# Shaping a minibinder against an XRE family regulator

A phenylalanine on the target offers its aromatic ring to both helices of a 63-residue minibinder. The target is an XRE family transcriptional regulator from Pseudomonadota, and the site extends from that ring past an acidic loop to a tryptophan and its nonpolar neighbours. None of these binders has been made or assayed: all structures and binding effects are computed.

Target sequence: MIKKEPGTVFGRRLRAARLRADIPQDTLGVKIGLDEGTASARVSRYETGVHEPPFGIAVKLAAALRIPAAYFYCEDDELADVVLVWGRLTKSERKRIKPLITEELEKAKGAG

Starting binder: HLTEKERLLLAFIRALLRFGAHIAAVWRSGGPDDPEEANRKAALYARQLNQAFRNYSDFVRRQ

Here is the predicted structure of the unmutated complex.
């Protein structure tokens, strides 16, 4: 029997994000600059795992879906959730969070 | 002296930041100057992110 589920991590994440955004395959493909005549087929091949897109295309897909491109590569659902939250943070918030973690670890190191 | 948990968390945060920087660089340039290198870096950084997260989460589950 032909499987209906995407066969790759990238494909599963792409399909999930596209369906959540309620965007047809052809519309998404055109939005990222694919030729209108092939847009649906090319996005379909990315979703089914026939092809993994070049990274430049992956970055464009992510921008069109308003998610971080790293999301497409998250093998674990929990990691995918963390990456989505991380992507919603402002640059200022991310800039504040990473030094706080690093500083706390350095304090523990120095205390020892 | 960092605990093992702290080392694993730091590795995860660094992997997140590294991949994010690569994504931002590709986006700012409107596409990669060297597509094959961009693909190789993405594959490497994705592998590192997934492994760092798994290492951390596996350690936490053992507690």
């Amino acid at each position: 029997m032909i499987k209906k589920e995407p066969g790759t991590v990238f494909g599963r994440r792409l399909r999930a994000a596209r369906l959540r955004a309620d965007i047809p395959q052809d519309t998404l493909g055109v939005k990222i600059g694919l030729d209108e005549g092939t847009a649906s087929a090319r996005v379909s091949r990315y979703e089914t795992g026939v092809h993994e897109p070049p990274f430049g295309i992956a970055v464009k897909l992510a921008a069109a879906l308003r998610i971080p491109a790293a999301y497409f590569y998250c093998e674990d659902d929990e990691l995918a959730d963390v990456v989505l939250v991380w992507g919603r943070l402002t640059k200022s918030e991310r800039k504040r969070i990473k030094p706080l973690i690093t500083e706390e670890l350095e304090k523990a190191k120095g205390a020892g | 002296h960092l605990t093992e948990k702290e080392r694993l968390l730091l590795a995860f945060i660094r992997a997140l930041l590294r991949f994010g920087a690569h994504i931002a660089a590709v986006w700012r340039s409107g596409g990669p100057d060297d597509p094959e290198e961009a693909n190789r870096k993405a594959a490497l950084y994705a592998r590192q992110l997934n492994q760092a997260f798994r290492n951390y989460s596996d350690f936490v589950r053992r507690q």

Each candidate carries mutations in the binder and is compared with the working design, the best one so far.

## L to I at position 49

Q: Binder L49, in the second helix, rests against target L79. Does predicted binding survive this mutation intact?

A: No, it weakens sharply, and no reliable bound pose emerges. The two side chains are equal in size, so isoleucine's branch near the backbone probably spoils the fit. The starting binder remains the working design.

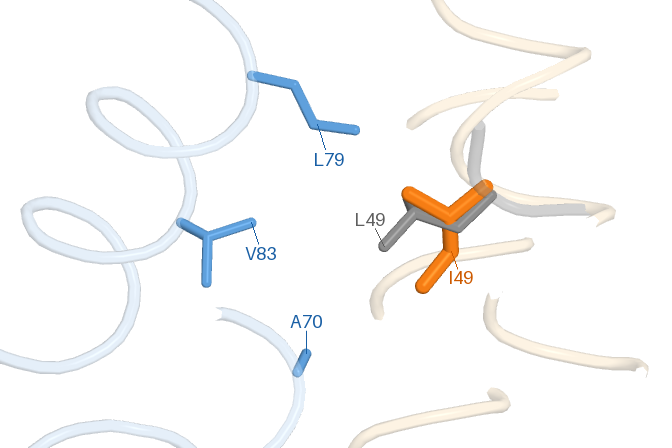
L to I at position 49 on the earlier pose, with the old side chain gray, the new one orange, and target A70, L79 and V83 blue. In every panel, a dashed line is a polar contact in that particular model; the text counts only contacts that most of the models share.

## N to S at position 50, F to Y at position 53

Q: Binder N50 hydrogen-bonds to the backbone of target Y73 and E75, while binder F53 lies against target D76, E78 and L79. What verdict describes the predicted binding consequence?

A: Decline. It is steep, and the candidate cannot be placed with confidence. Serine may be too short to reach the backbone, or tyrosine's hydroxyl may crowd the acidic residues.

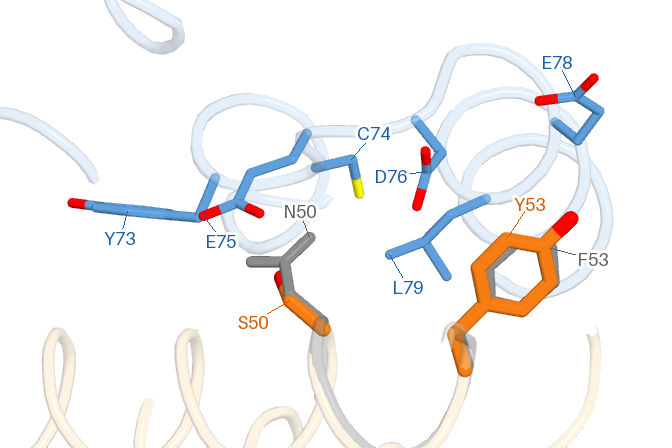
N to S at position 50 and F to Y at position 53, overlaid on the earlier pose near target Y73, E75, D76 and E78.

## L to Y at position 16, F to W at position 19, I to Y at position 23

Q: Along the binder's first helix, L16 touches target W86, F19 touches target F55, A70 and Y73, and binder I23 touches target F55, A69 and A70. Should I expect these mutations to leave binding intact, or change it?

A: Expect a large change for the worse, with no dependable pose. All three side chains grow, which plausibly overfills a close-fitting surface.

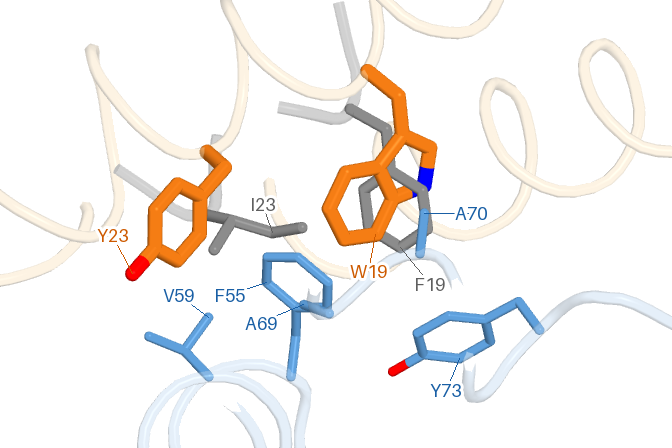
F to W at position 19 and I to Y at position 23, with target F55, A69, A70 and Y73.

## L to D at position 10, W to K at position 27, L to K at position 49

Q: Binder L10 meets target L105, binder W27 covers target V59 and A63, and binder L49 meets target L79. What's the binding verdict?

A: Unfavorable: much weaker predicted binding, and no settled pose. Each mutation puts a charge against nonpolar surface, where shedding water is likely to be costly.

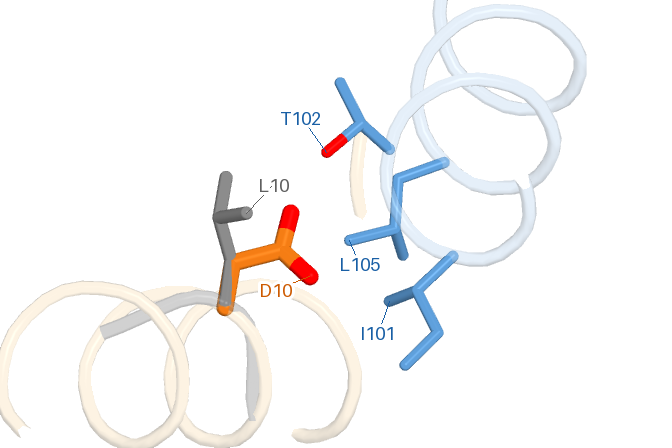
L to D at position 10, overlaid on the earlier pose near target I101, T102 and L105.

## E to D at position 6, I to W at position 23

Q: Binder E6 leans on target L105, and binder I23 sits against target F55, A69 and A70. Does predicted binding survive the pair intact?

A: No, it weakens greatly, leaving the pose uncertain. Tryptophan may be too bulky here, although the shorter acid could also contribute.

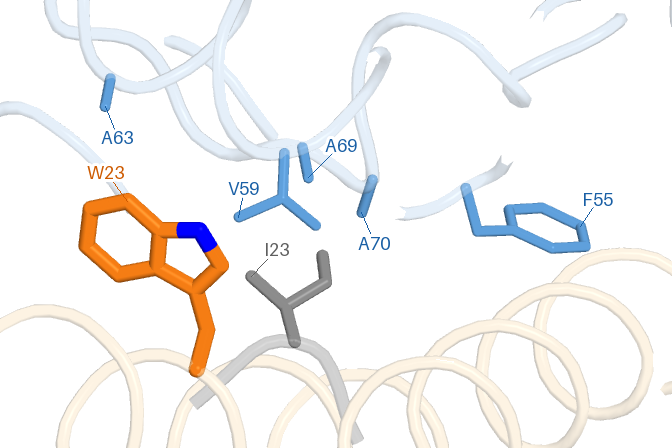
I to W at position 23, with target F55, V59, A69 and A70.

## L to M at position 2, L to F at position 17

Q: Binder L2, in the opening loop, touches target L105, and binder L17 touches target W86 and K98. What is the predicted effect on binding?

A: Improvement. Binder F17 keeps both partners, while M2 makes no lasting contact. An aromatic ring may suit the target's tryptophan and lysine stem, but neither mutation is tried alone. Both enter the working design.

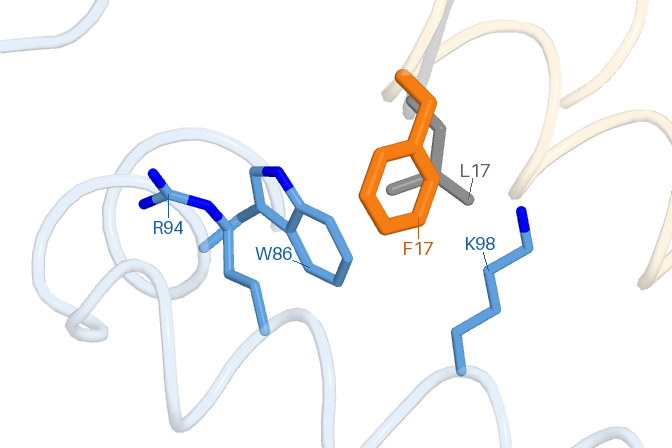
L to F at position 17, with target W86, R94 and K98.

## H to W at position 1, N to M at position 50

Q: Binder H1 grazes target K109, and binder N50 bonds to the backbone of target Y73 and E75. Should I expect binding to hold or change?

A: Expect it to change, much for the worse. No trustworthy pose results. Methionine cannot replace the amide's hydrogen bonds, which seems a likelier cause than the mutation at the chain's tip.

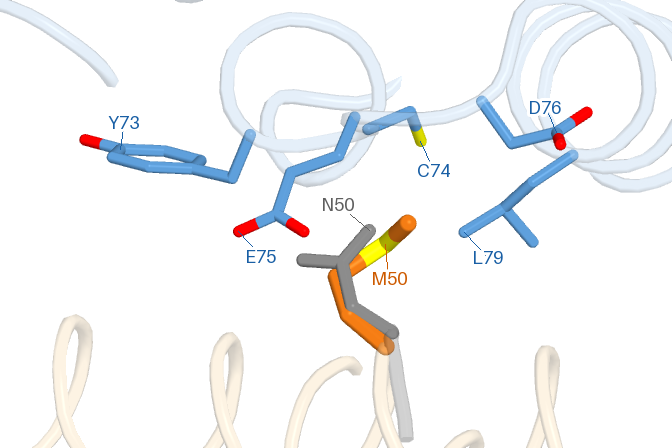
N to M at position 50, overlaid on the earlier pose near target Y73, C74 and E75.

## H to W at position 1, V to L at position 26, R to K at position 61

Q: Binder H1 skims target K109, binder V26 nestles against target F55 and V59, and binder R61 forms a salt bridge with target E78. What's the verdict on binding?

A: Unfavorable: it is predicted to be far weaker, with no clear pose. Leucine may crowd target F55, but its effect cannot be separated from the others.

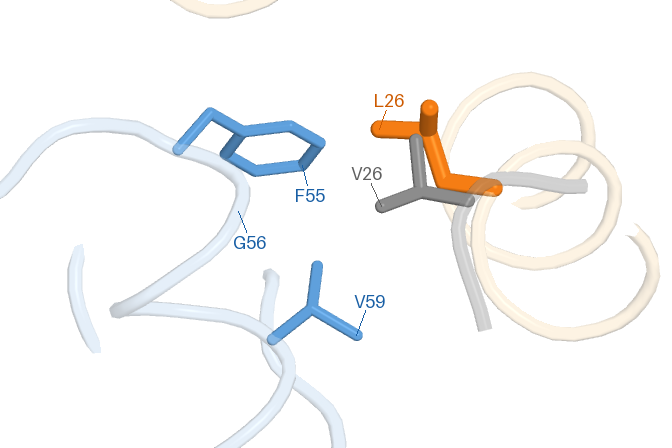
V to L at position 26, with target F55, G56 and V59.

## F to V at position 12, H to F at position 22, F to K at position 53

Q: Binder F12 covers target L79 and V82, binder H22 touches target F55, and binder F53 meets target D76, E78 and L79. Does modelled binding come through intact?

A: No, it falls steeply, and the pose is unresolved. Removing both rings around target L79 probably costs nonpolar packing, while the role of position 22 is unclear.

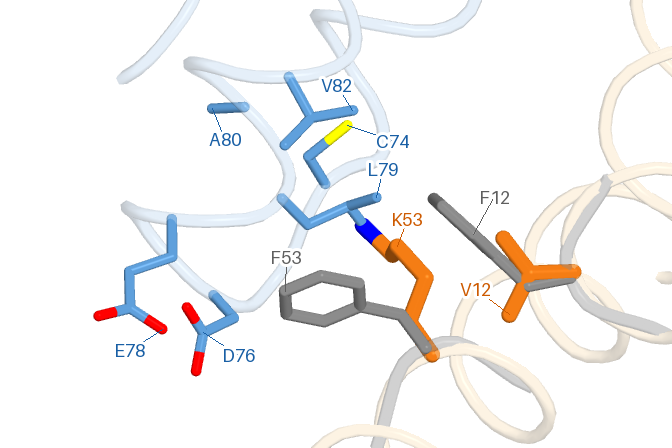
F to V at position 12 and F to K at position 53, overlaid on the earlier pose near target D76, E78, L79 and V82.

## F to V at position 53

Q: Here only binder F53 changes, beside target D76, E78 and L79. Which word sums up the predicted binding consequence?

A: Decline. The drop is large, and no convincing pose remains. Valine likely cannot span the surface that the ring covers, and it is also less suited to a helix.

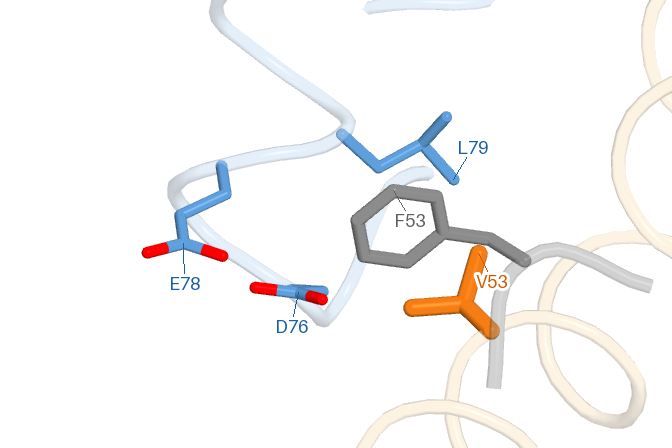
F to V at position 53, with target D76, E78 and L79.

## L to F at position 9, L to R at position 16, A to S at position 42

Q: Binder L9 has no regular partner, binder L16 touches target W86, and binder A42 sits against target F55. Should I expect these mutations to preserve binding or alter it?

A: Expect much weaker binding, without a reliable pose. Added polarity beside the target's aromatic rings may be responsible, though the larger residue at position 9 could also matter.

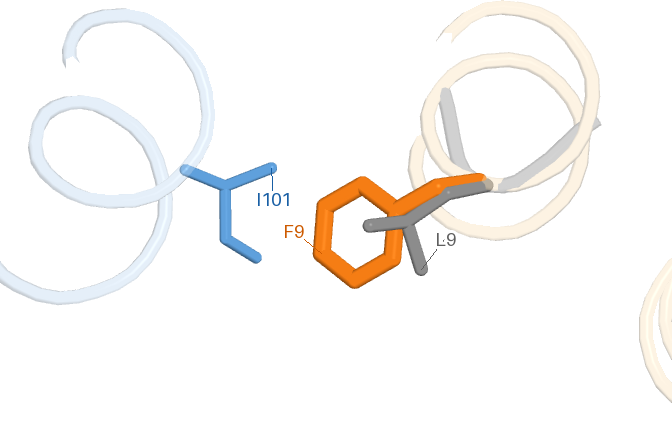
L to F at position 9, overlaid on the earlier pose near target I101.

## K to E at position 5

Q: Binder K5, early in the first helix, makes no persistent target contact. What's the binding verdict on reversing its charge?

A: Favorable: stronger predicted binding. Binder E5 has no stable partner either, so contacts do not explain the gain, though longer-range attraction to the target's lysines might. The mutation joins the working design.

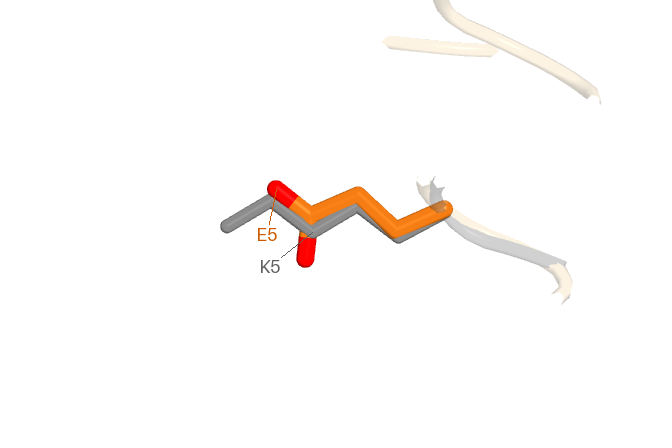
K to E at position 5, with the old binder overlaid on the new pose and no target residue near enough to draw.

## F to K at position 17, I to A at position 23, S to R at position 57

Q: Binder F17 touches target W86 and K98, binder I23 touches target F55, A69 and A70, and binder S57 lacks a steady partner. Does predicted binding survive intact?

A: Yes, and it improves. Binder K17 keeps target W86, and binder A23 keeps target F55. Binder R57 forms salt bridges with target D76 and E78 and lies against target L105.

Contacts shift elsewhere too. Binder E5 now pairs with target K98, which binder L9 also touches, and binder F12 reaches target I101. Binder L10, I13 and F53 lose target L105, I101 and D76, respectively. New charge pairs and a smaller residue at position 23 may let the helices settle differently, but no mutation earns sole credit. All three enter the working design.

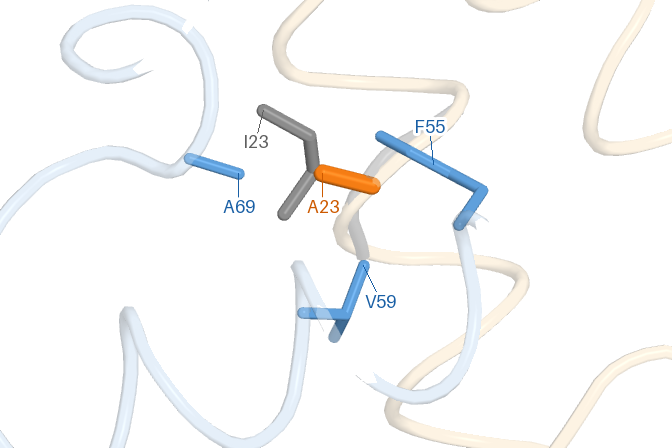
I to A at position 23, with the old binder overlaid on the new pose near target F55, V59 and A69.

## R to M at position 61

Q: Binder R61 forms a salt bridge with target E78. What is the predicted binding consequence?

A: None. Binder M61 rests on target K109, and binder F53 loses target L105. The bridge appears dispensable, perhaps because binder R57 also pairs with target E78. The working design keeps R61.

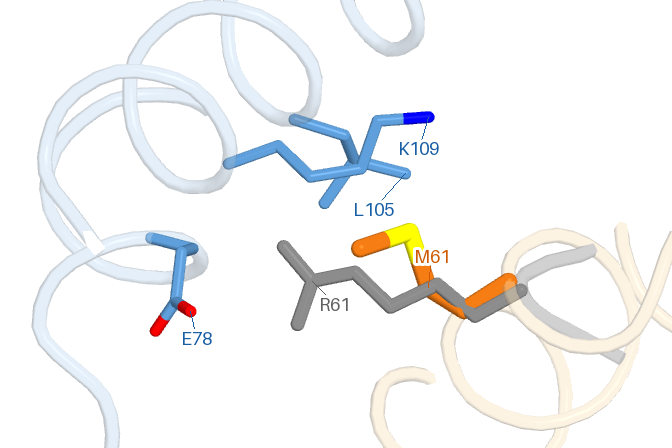
R to M at position 61, with target E78, L105 and K109.

## I to T at position 13, N to Y at position 39, F to V at position 53

Q: Binder I13 touches target W86 and I97, binder N39 hydrogen-bonds to the backbone of target F55, and binder F53 meets target E78, L79 and L105. Should I expect binding to stay intact or change?

A: Expect a large change for the worse. Binder T13 retains only target W86, binder V53 retains only target L79, and binder Y39 merely brushes target E52, P53 and F55. Salt bridges from binder R54 to target D76 and binder R61 to target E78 disappear, and binder R57 shifts its packing from target L105 to D76. Thinner packing and the missing hydrogen bond probably both contribute.

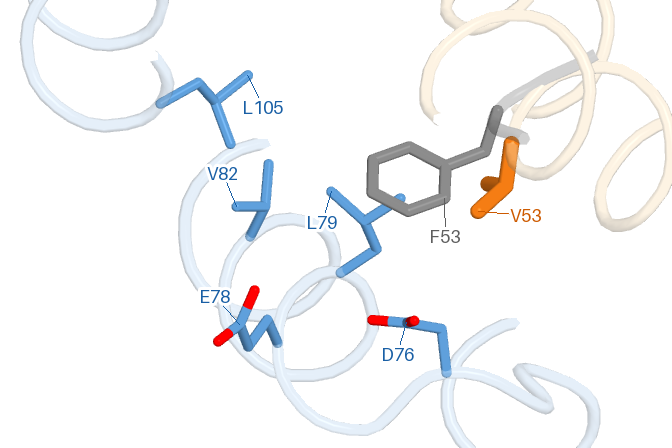
F to V at position 53, with target E78, L79 and L105.

## A to I at position 23, A to I at position 38, R to H at position 54

Q: Binder A23 touches target F55, binder A38 only just reaches it, and binder R54 forms salt bridges with target E75 and D76. What's the binding verdict?

A: Unfavorable: weaker predicted binding. Both isoleucines meet target F55, binder I23 adds target A69 and A70, and binder H54 hydrogen-bonds to target D76, which binder F53 also regains. However, binder I13 and K17 lose target W86, and binder F19 loses target A69. Extra bulk at one end may lift the first helix elsewhere.

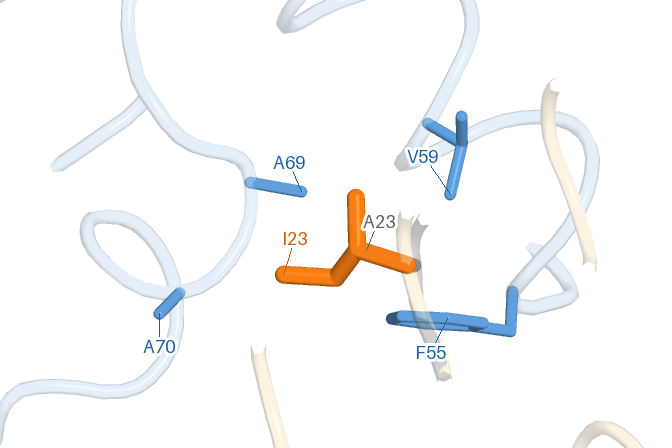
A to I at position 23, with target F55, V59, A69 and A70.

## A to Y at position 38, Y to D at position 56

Q: Binder A38 grazes target F55, and binder Y56 lies against target I101. Does predicted binding survive these mutations?

A: No, it weakens severely, and no dependable pose is found. Tyrosine may crowd target F55, while aspartate is probably a poor partner for an isoleucine.

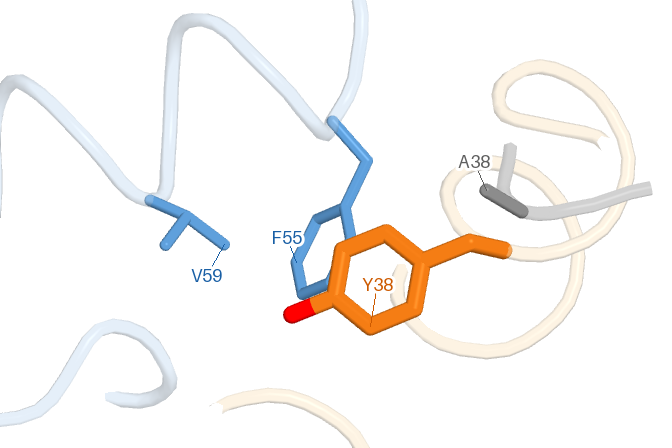
A to Y at position 38, overlaid on the earlier pose near target F55 and V59.

## E to K at position 5, V to N at position 26, N to S at position 50

Q: Binder E5 pairs with target K98, binder V26 touches target F55 and V59, and binder N50 bonds to the backbone of target Y73 and E75. What verdict describes the predicted effect on binding?

A: Decline. Binder K5 has no partner, binder N26 keeps only target F55, and binder S50 just brushes target L79. Binder R54 loses its salt bridges, and binder A23 leaves target F55. Binder L9, A38 and A42 gain target I101, F55 and Y73, respectively, but this apparently fails to offset the losses.

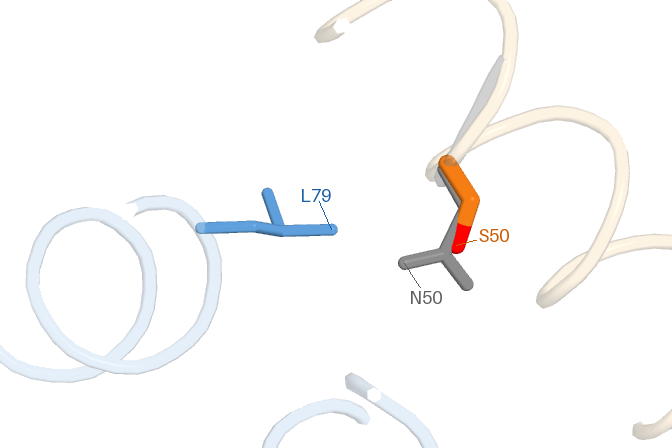
N to S at position 50, with the old binder overlaid on the new pose near target L79.

## R to N at position 54

Q: Binder R54 forms salt bridges with target E75 and D76. Should I expect this mutation to leave binding intact, or change it?

A: Expect it to stay essentially intact, although binder N54 has no lasting contact. The bridges may gain little over contact with water. The working design keeps R54.

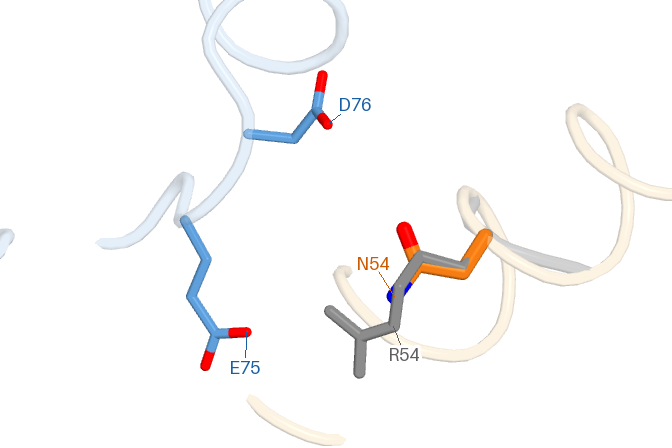
R to N at position 54, with target E75 and D76.

## The resulting design

The best design overall is the thirteenth candidate, predicted to bind far better than the start, with a confidently modelled interface. Its net mutations are L to M at position 2, K to E at position 5, L to K at position 17, I to A at position 23 and S to R at position 57.

Final binder: HMTEEERLLLAFIRALKRFGAHAAAVWRSGGPDDPEEANRKAALYARQLNQAFRNYRDFVRRQ

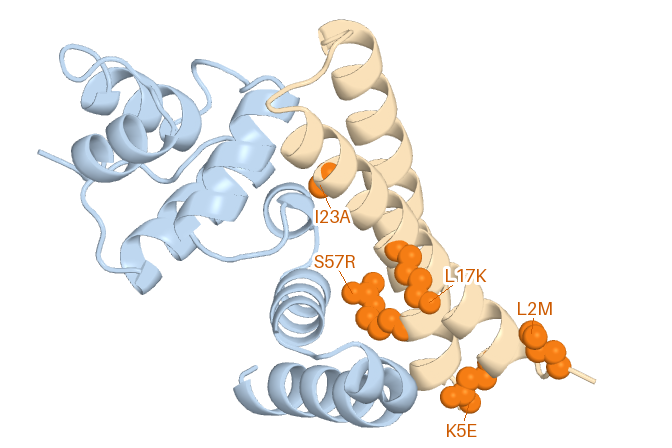
The final complex, with the target pale blue, the binder pale orange, and side chains that differ from the start as orange spheres.

## What this target wants from a binder

The predictions favor well-fitted nonpolar side chains around target L79. Binder L49 and F53 have the clearest support, since isoleucine and valine, respectively, each fare far worse as lone mutations. A lone mutation also supports glutamate over lysine at binder position 5, which ends up beside target K98.

Grouped mutations give less certain guidance. Around target F55, the predictions favor aromatic F19 and W27, compact V26, and small alanines at binder positions 23, 38 and 42. They favor binder F12, I13, L16 and Y56 over the nonpolar surface around target V82, W86 and I101, and asparagines at binder positions 39 and 50 for backbone hydrogen bonds. Binder R57 appears to suit target D76 and E78, whereas binder R54 and R61 can each be replaced with little predicted effect.

The models disfavor extra bulk near target F55, charges on the nonpolar patches, smaller replacements for binder F53, and loss of the amide at binder position 50.